An aspartate sits at the start of the last helix of shikimate kinase, its negative charge right beside a patch of leucines. That meeting of charge and grease is where our 72-residue minibinder is modelled to sit.

Here is the target: MHQPKDLLHSNIILVGMMGTGKTTVGTLLADLLQYPLVDIDAVIAESEGMSVQDIFASKGELYFRELESQMLAKVLEQKGQIVSTGGGSVLRDTNCQLMTNKGLVVCLTADIDHIVQRVGGDDNRPLLAGDTYERVSSIMEQRKHAYEFAHVTVDTSLLNPDEVATHVLTRYRVQAF

And here is the starting binder: SAEELIRILEELLEEEEGNDEEALFSVIQKIVRRVSRSISRALLRVLVRYLLEEIDNFEEAIEALKEAIRRQ

Here is the predicted structure of the unmutated complex.
Amino acid sequence: MHQPKDLLHSNIILVGMMGTGKTTVGTLLADLLQYPLVDIDAVIAESEGMSVQDIFASKGELYFRELESQMLAKVLEQKGQIVSTGGGSVLRDTNCQLMTNKGLVVCLTADIDHIVQRVGGDDNRPLLAGDTYERVSSIMEQRKHAYEFAHVTVDTSLLNPDEVATHVLTRYRVQAF
Amino acid sequence: SAEELIRILEELLEEEEGNDEEALFSVIQKIVRRVSRSISRALLRVLVRYLLEEIDNFEEAIEALKEAIRRQ
Repeated sequence: MHQPKDLLHSNIILVGMMGTGKTTVGTLLADLLQYPLVDIDAVIAESEGMSVQDIFASKGELYFRELESQMLAKVLEQKGQIVSTGGGSVLRDTNCQLMTNKGLVVCLTADIDHIVQRVGGDDNRPLLAGDTYERVSSIMEQRKHAYEFAHVTVDTSLLNPDEVATHVLTRYRVQAF
Repeated sequence: SAEELIRILEELLEEEEGNDEEALFSVIQKIVRRVSRSISRALLRVLVRYLLEEIDNFEEAIEALKEAIRRQ
């Protein structure tokens, strides 16, 4: 029989579109829990010796999605981690099933204006004329249901990182479901 | 001031039904928006110690929160 607070060493897995604050929140959670932060896209890029963008351009999306699934499975063999995932990692059902079996899945969301501001990529270019907005809007529409498998969803447009972390830690204590 | 924040903490705890971790999380959720980043981080570290059973009862956790506030 497990003690009521025997949540030690399960993973916290961050999902959500780019620009929703996964790195900021993940870094804070890692510091608070003294867990390593593992960014799946960064691990893939290091393993391949090229950026994720270059992998897509030179080898294609299907190749990247296979690497992503393999790396996600490898990383999730361990416990006690904060795992940050790429926004498209949830498009494959086997990835979603693996994540829910291996930790607390937290979806970070934000409204489109916050995402566009954060993903401008170049802080010398605030909101771009419609093109960036339309690209983000299109991705949000395509993925509007993709994150519904998550155990908890937190809207980072409304909360500062400490508030987000508090919500995540609250759910982390009850992960026994 | 530290005294004022401790008084707010005590008031929020009195409003909660129960003396358990659910009450603790609820109070912290209400406070972290209202305080400086350094205070919120100190409170969150106490919450983590309680979650990880390094602090093993509710009353000890409350005293650790008050001490964390005083050290700020």

The aspartate is the target's Asp162, and its hydrophobic neighbours include Leu28, Leu32, Leu33 and Leu169. The binder covers them with its second and third helices. We compare each mutant with the best design so far, the incumbent, and every substitution is on the binder. Nothing here is measured: the structures are computed, and each verdict on binding reflects how a model judges the interface.

## Mutant 1: positions 29 and 51

With Gln29Glu + Leu51Asp, predicted binding goes down. In the incumbent, Gln29 on helix 2 hydrogen-bonds to the target's Thr170, and Leu51 on helix 3 rests against its Tyr172 and Arg173. The mutant has no reliable pose, so we can only infer that adding negative charge to an already acidic site is unwelcome.

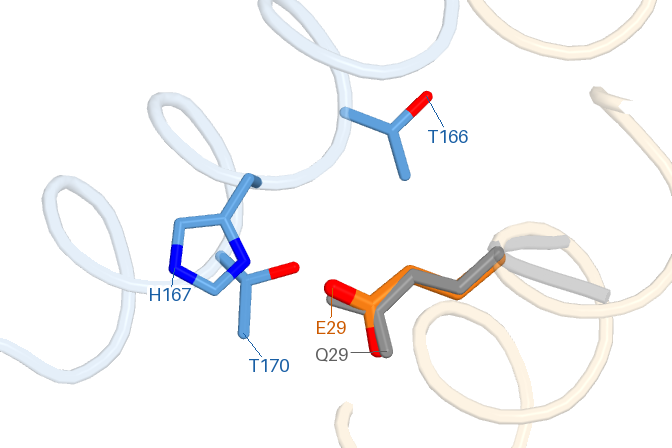
Gln29Glu near the target's Thr166, His167 and Thr170, with the old side chain gray, the new one orange and target residues blue. Only one of the repeated predictions is pictured each time, with dashes for its possible hydrogen bonds; some don't hold up in repeat predictions, and the text doesn't count them.

## Mutant 2: positions 44, 45 and 52

For predicted binding, Leu44His + Arg45His + Leu52Val is very harmful. All three lie on helix 3. Leu44 nestles among the target's Leu32, Asp162 and Thr166, Arg45 forms a salt bridge with its Asp31, and Leu52 only grazes its Leu8. The model cannot place this mutant with confidence. A polar ring at the hydrophobic centre and a lost charge pair are both plausible causes.

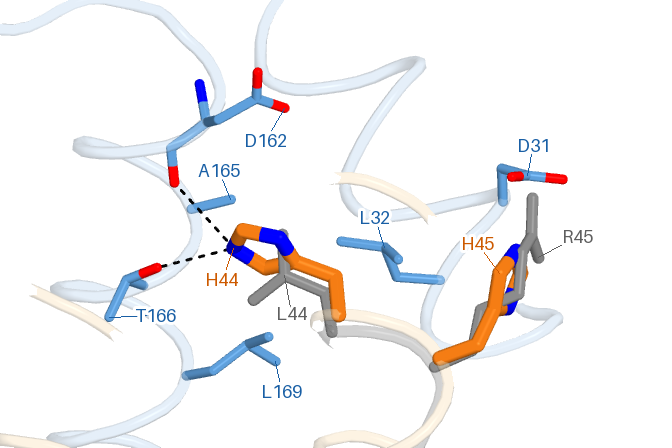
Leu44His + Arg45His, with the target's Asp31, Leu32, Asp162 and Thr166.

## Mutant 3: positions 21, 44 and 51

The Glu21Gln + Leu44Glu + Leu51Asn mutant has a far looser predicted grip. Again no trustworthy pose emerges. We have removed the charge that pairs Glu21 with the target's Arg173 and made two interface leucines polar. I suspect Glu44 most, since it would bury a carboxylate beside the target's Asp162.

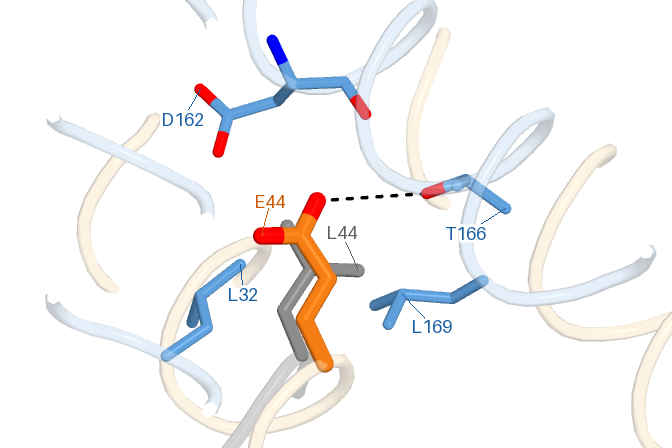
Leu44Glu among the target's Leu32, Asp162, Thr166 and Leu169.

## Mutant 4: positions 21, 25 and 51

As for Glu21Ser + Phe25Met + Leu51Phe, it is predicted to bind much like the incumbent. Ser21 gives up the salt bridge to the target's Arg173. Met25, on helix 2, keeps the target's Thr170 and Arg173 but loses Leu169, which Phe51 now reaches, along with Leu8. Perhaps one hydrophobic side chain covers for another. We keep the incumbent.

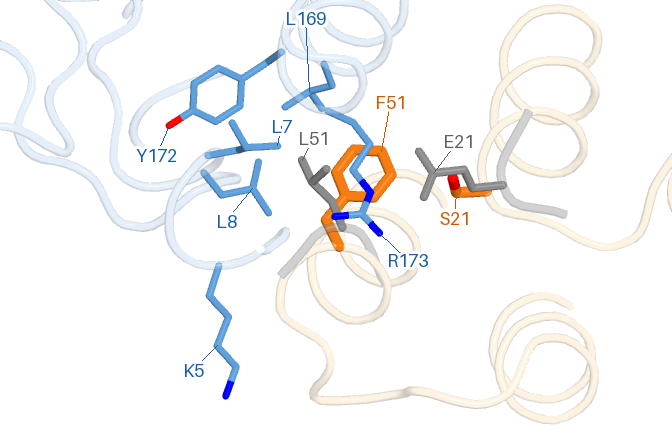
Leu51Phe + Glu21Ser, with the target's Leu8, Leu169, Tyr172 and Arg173.

## Mutant 5: positions 33 and 40

Once Arg33Val + Ser40Tyr is made, the predicted interaction is about the same. Val33, on helix 2, loses the arginine's salt bridge to the target's Glu163. On helix 3, Tyr40 trades the serine's hydrogen bond to Asp162 for one to Thr166, while the binder's Arg37 pairs with Asp162. These polar contacts seem exchangeable, and the incumbent stays.

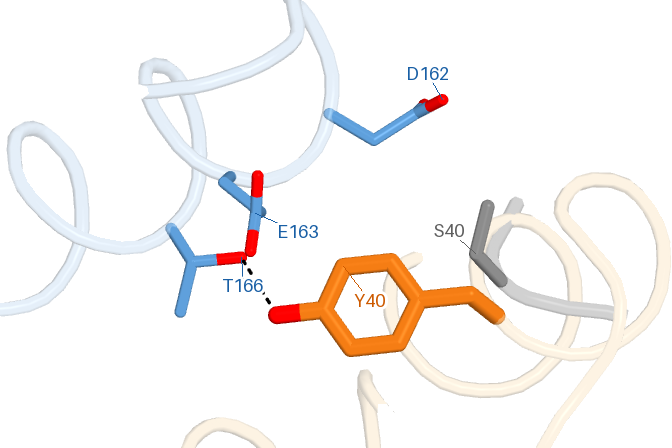
Ser40Tyr beside the target's Asp162, Glu163 and Thr166.

## Mutant 6: positions 44 and 48

What Leu44Phe + Val48Ile does to predicted binding is lower it. Val48 sits a turn beyond Leu44, against the target's Leu32, Leu33 and Leu169. Both replacements are hydrophobic, but both are bigger, and the pose becomes uncertain. My inference is that this patch has little room to spare.

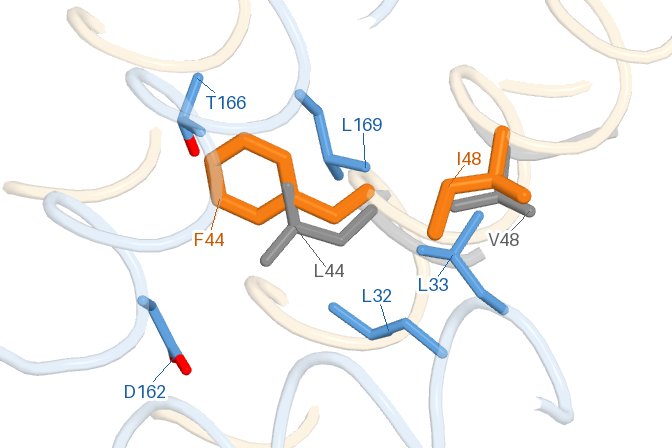
Leu44Phe + Val48Ile laid onto the incumbent's pose, with the target's Leu32, Leu33, Thr166 and Leu169.

## Mutant 7: positions 45 and 48

Arg45His + Val48Leu is harmful to predicted binding. His45 leans on the target's Leu32, but the salt bridge to Asp31 is gone. Leu48 retains only Leu33 of the valine's partners, and the binder's Phe25 slips off the target's Leu169. So a larger side chain touches less, perhaps because it props the helices apart.

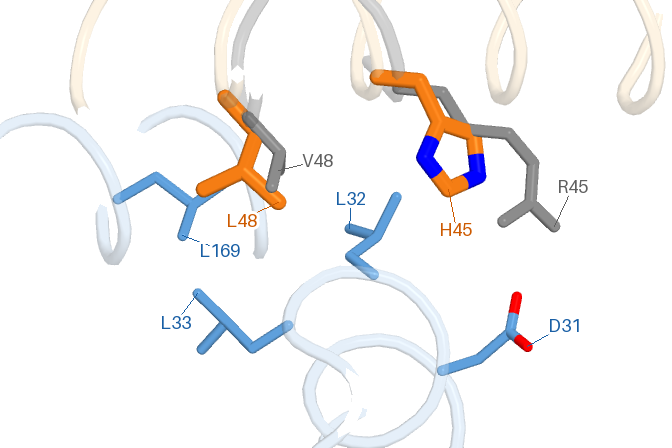
Val48Leu + Arg45His, with the target's Asp31, Leu32, Leu33 and Leu169.

## Mutant 8: positions 21 and 45

With Glu21Phe + Arg45Asn, the modelled grip is looser than before. Phe21 lies against the target's Arg173 without a charge to offer, and Asn45 no longer reaches Asp31. The centre suffers too: Leu44 loses the target's Thr166, and Val48 its Leu169. Since mutant 4 tolerated losing Glu21, Arg45 looks like the costlier loss.

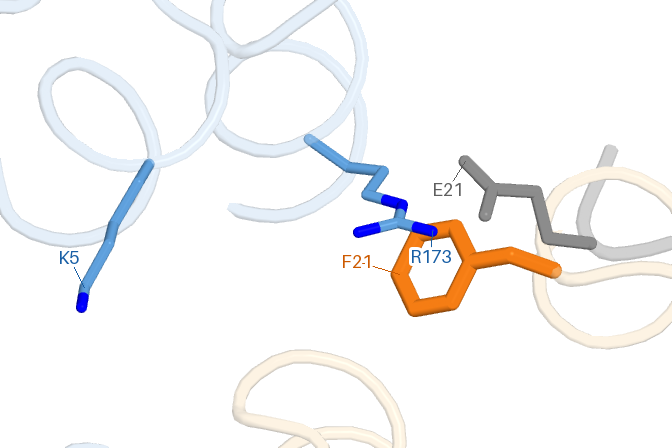
Glu21Phe near the target's Lys5 and Arg173.

## Mutant 9: positions 33 and 52

Turning to Arg33Gln + Leu52Arg, we find it is predicted to bind far more tightly. Gln33 still touches the target's Glu163, without the salt bridge. Where Leu52 hardly met the target, Arg52 hydrogen-bonds to the backbone of its Leu33. Backbone carbonyls near a helix end are good partners for arginine, so this may anchor helix 3, though the substitutions are not tested apart. The binder's Leu47 also takes over from Phe25 against the target's Leu169. This becomes the incumbent, and we carry both substitutions forward.

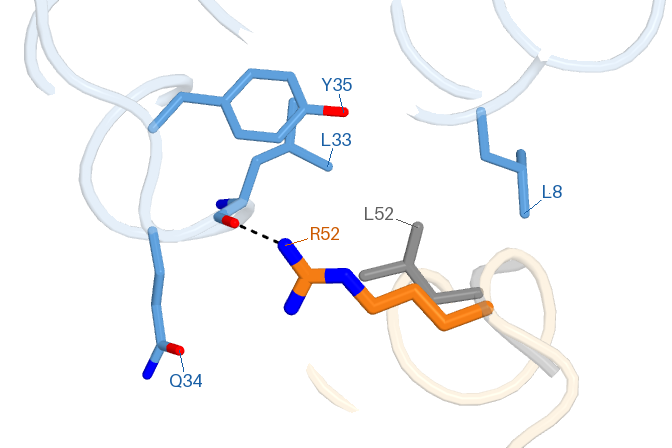
Leu52Arg, with the target's Leu8, Leu33, Gln34 and Tyr35.

## Mutant 10: positions 51 and 52

Once Leu51Phe + Arg52Glu is made, the predicted interaction is badly undermined. Phe51 meets the target's Leu169 and Arg173, just as the incumbent's leucine does. Glu52, however, cannot donate a hydrogen bond to the target's Leu33 backbone, and Leu47 loses Leu169. With Phe51 tolerated in mutant 4, suspicion falls on position 52.

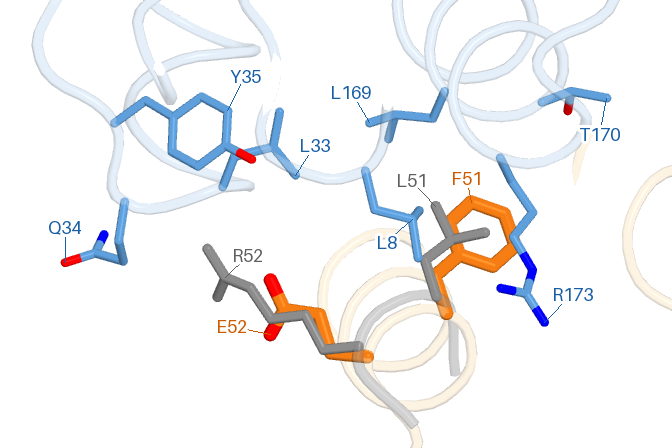
Leu51Phe + Arg52Glu, with the target's Leu33, Tyr35, Leu169 and Arg173.

## Mutant 11: positions 29 and 37

With Gln29Leu + Arg37Ser, predicted binding goes up. In this incumbent Gln29 touches just the target's Thr166, whereas Leu29 spreads across Glu163, Thr166 and His167. Even polar residues offer carbon surfaces for a leucine to cover. Ser37, on helix 3, swaps a salt bridge with the target's Asp162 for a hydrogen bond, as Ser40 loses its own. Either substitution may help, and both pass into the new incumbent.

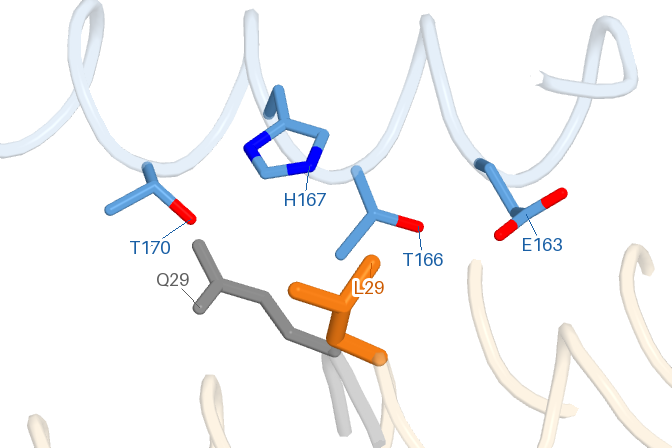
Gln29Leu against the target's Glu163, Thr166, His167 and Thr170.

## Mutant 12: positions 25 and 41

For predicted binding, Phe25Trp + Arg41Tyr is detrimental. Trp25 gains the target's Thr166 and Arg173 but leaves Thr170. Tyr41, on helix 3, keeps the target's Leu28 and adds Leu32, but gives up the arginine's salt bridge to Asp162. The bulky rings seem to disturb their neighbours: Arg45 loses the target's Asp31, Leu44 its Asp162, and Leu47 its Leu169.

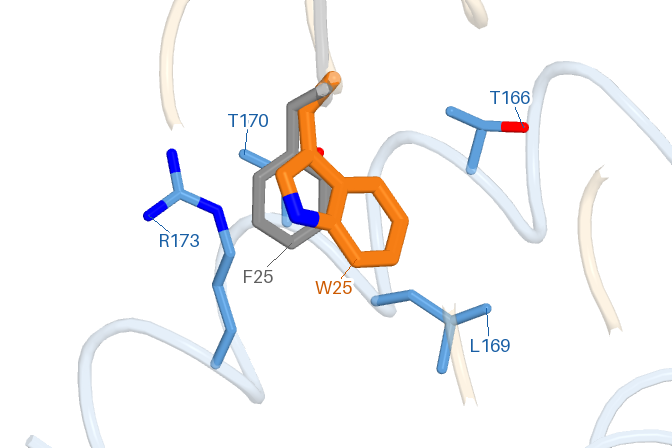
Phe25Trp, with the target's Thr166, Leu169, Thr170 and Arg173.

## Mutant 13: positions 25, 29 and 53

The Phe25Glu + Leu29Ile + Glu53Gly mutant's predicted grip is much looser. Glu25 gains a salt bridge to the target's Arg173 but abandons Leu169. Ile29 shifts from the target's Glu163 and His167 toward Thr170, and Gly53, in the loop after helix 3, makes no lasting contact. The new charge pair apparently cannot repay the lost hydrophobic cover.

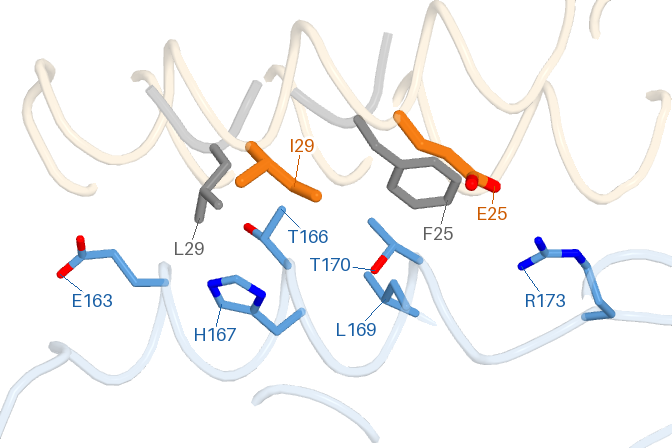
Leu29Ile + Phe25Glu, with the target's Thr166, His167, Leu169, Thr170 and Arg173.

## Mutant 14: positions 41, 51 and 53

As for Arg41Gln + Leu51Ile + Glu53Arg, it is expected to bind more tightly. Gln41 stays against the target's Leu28 and holds Asp162 by a hydrogen bond in place of the salt bridge. Ile51 leaves the target's Arg173 and only brushes Leu169, Tyr172 and Val174, while Arg53 skims Ala176. These contacts don't explain the gain. All three substitutions go forward in the new incumbent.

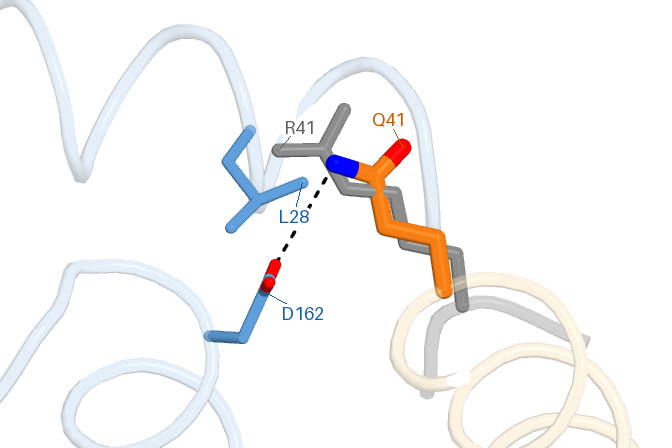
Arg41Gln beside the target's Leu28 and Asp162.

## Mutant 15: positions 29, 41 and 51

Once Leu29Ala + Gln41Arg + Ile51Glu is made, the modelled interaction is weakened. Ala29 is too short to cover the target's Thr166 and His167. Arg41 restores the salt bridge to Asp162, and Glu51 lies against Arg173. But the centre loosens: Leu44 loses the target's Asp162, Leu47 its Leu169, and Val48 its Leu32.

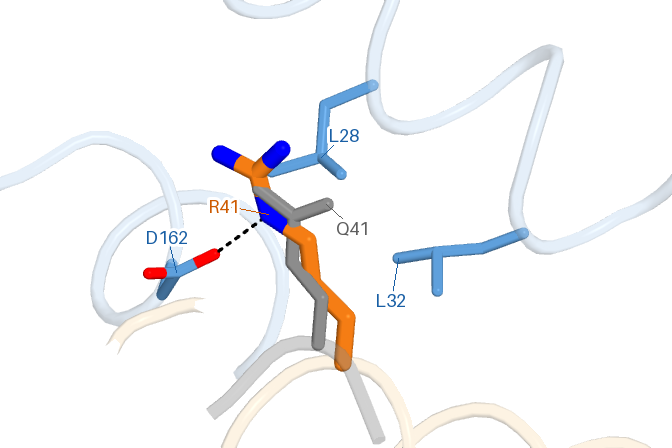
Gln41Arg, with the target's Leu28, Leu32 and Asp162.

## Mutant 16: positions 33 and 51

What happens to predicted binding with Gln33Arg + Ile51Glu is that it falls sharply. Arg33 adds a salt bridge to the target's Glu163 and a hydrogen bond to its Leu158 backbone, and Glu51 pairs with its Arg173. Yet the binder shifts, losing the same central contacts as in mutant 15. Both mutants carry Glu51, which may pull helix 3 out of its seat.

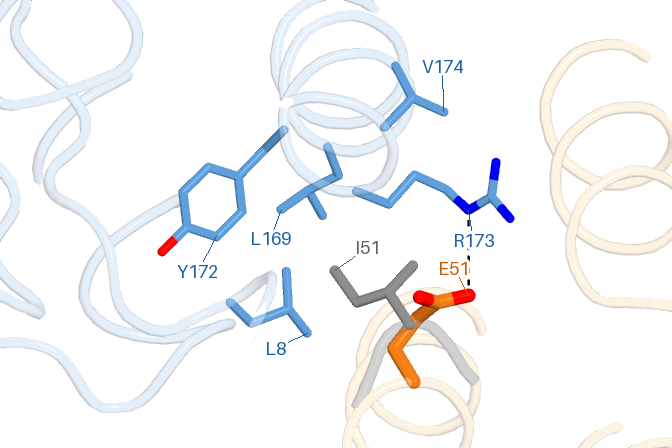
Ile51Glu, with the target's Leu169, Tyr172, Arg173 and Val174.

## What the target wants

The best design is mutant 14, which carries Gln29Leu + Arg33Gln + Arg37Ser + Arg41Gln + Leu51Ile + Leu52Arg + Glu53Arg. Its interface is modelled with confidence, and it is predicted to bind far better than the start.

Here is its sequence: SAEELIRILEELLEEEEGNDEEALFSVILKIVQRVSSSISQALLRVLVRYIRREIDNFEEAIEALKEAIRRQ

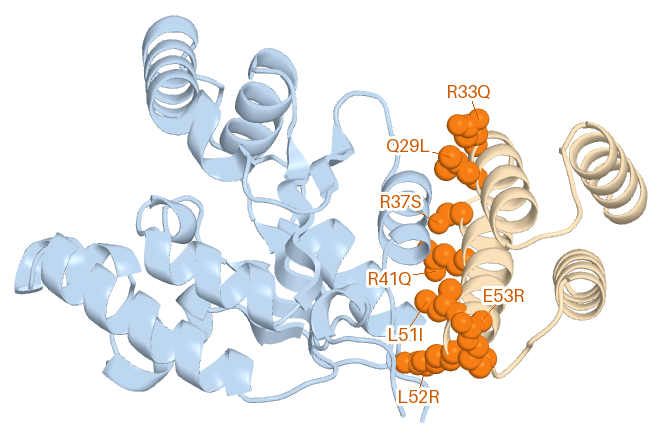
The whole final complex, with the target pale blue, the binder pale orange and side chains that differ from the start as orange spheres.

Because substitutions always come in groups, advice on any one position is an inference. The predictions favor a snug aliphatic centre on helix 3, with the binder's Leu44, Leu47 and Val48 against the target's Leu32, Leu33 and Leu169. Beside it, they favor Arg45 for the target's Asp31 and Arg52 for its Leu33 backbone. On helix 2, they favor a medium-sized hydrophobic residue at 25 and a leucine at 29 over the target's Thr166 and His167.

Around the target's Asp162 and Glu163, neutral polar side chains serve well: the binder's Gln33, Ser37 and Gln41. Position 51 fares best when hydrophobic. The predictions argue against extra bulk at 44 or 48, polar residues at 44 or 51, an acid at 25 or 52, and any new salt bridge that comes at the expense of the hydrophobic centre.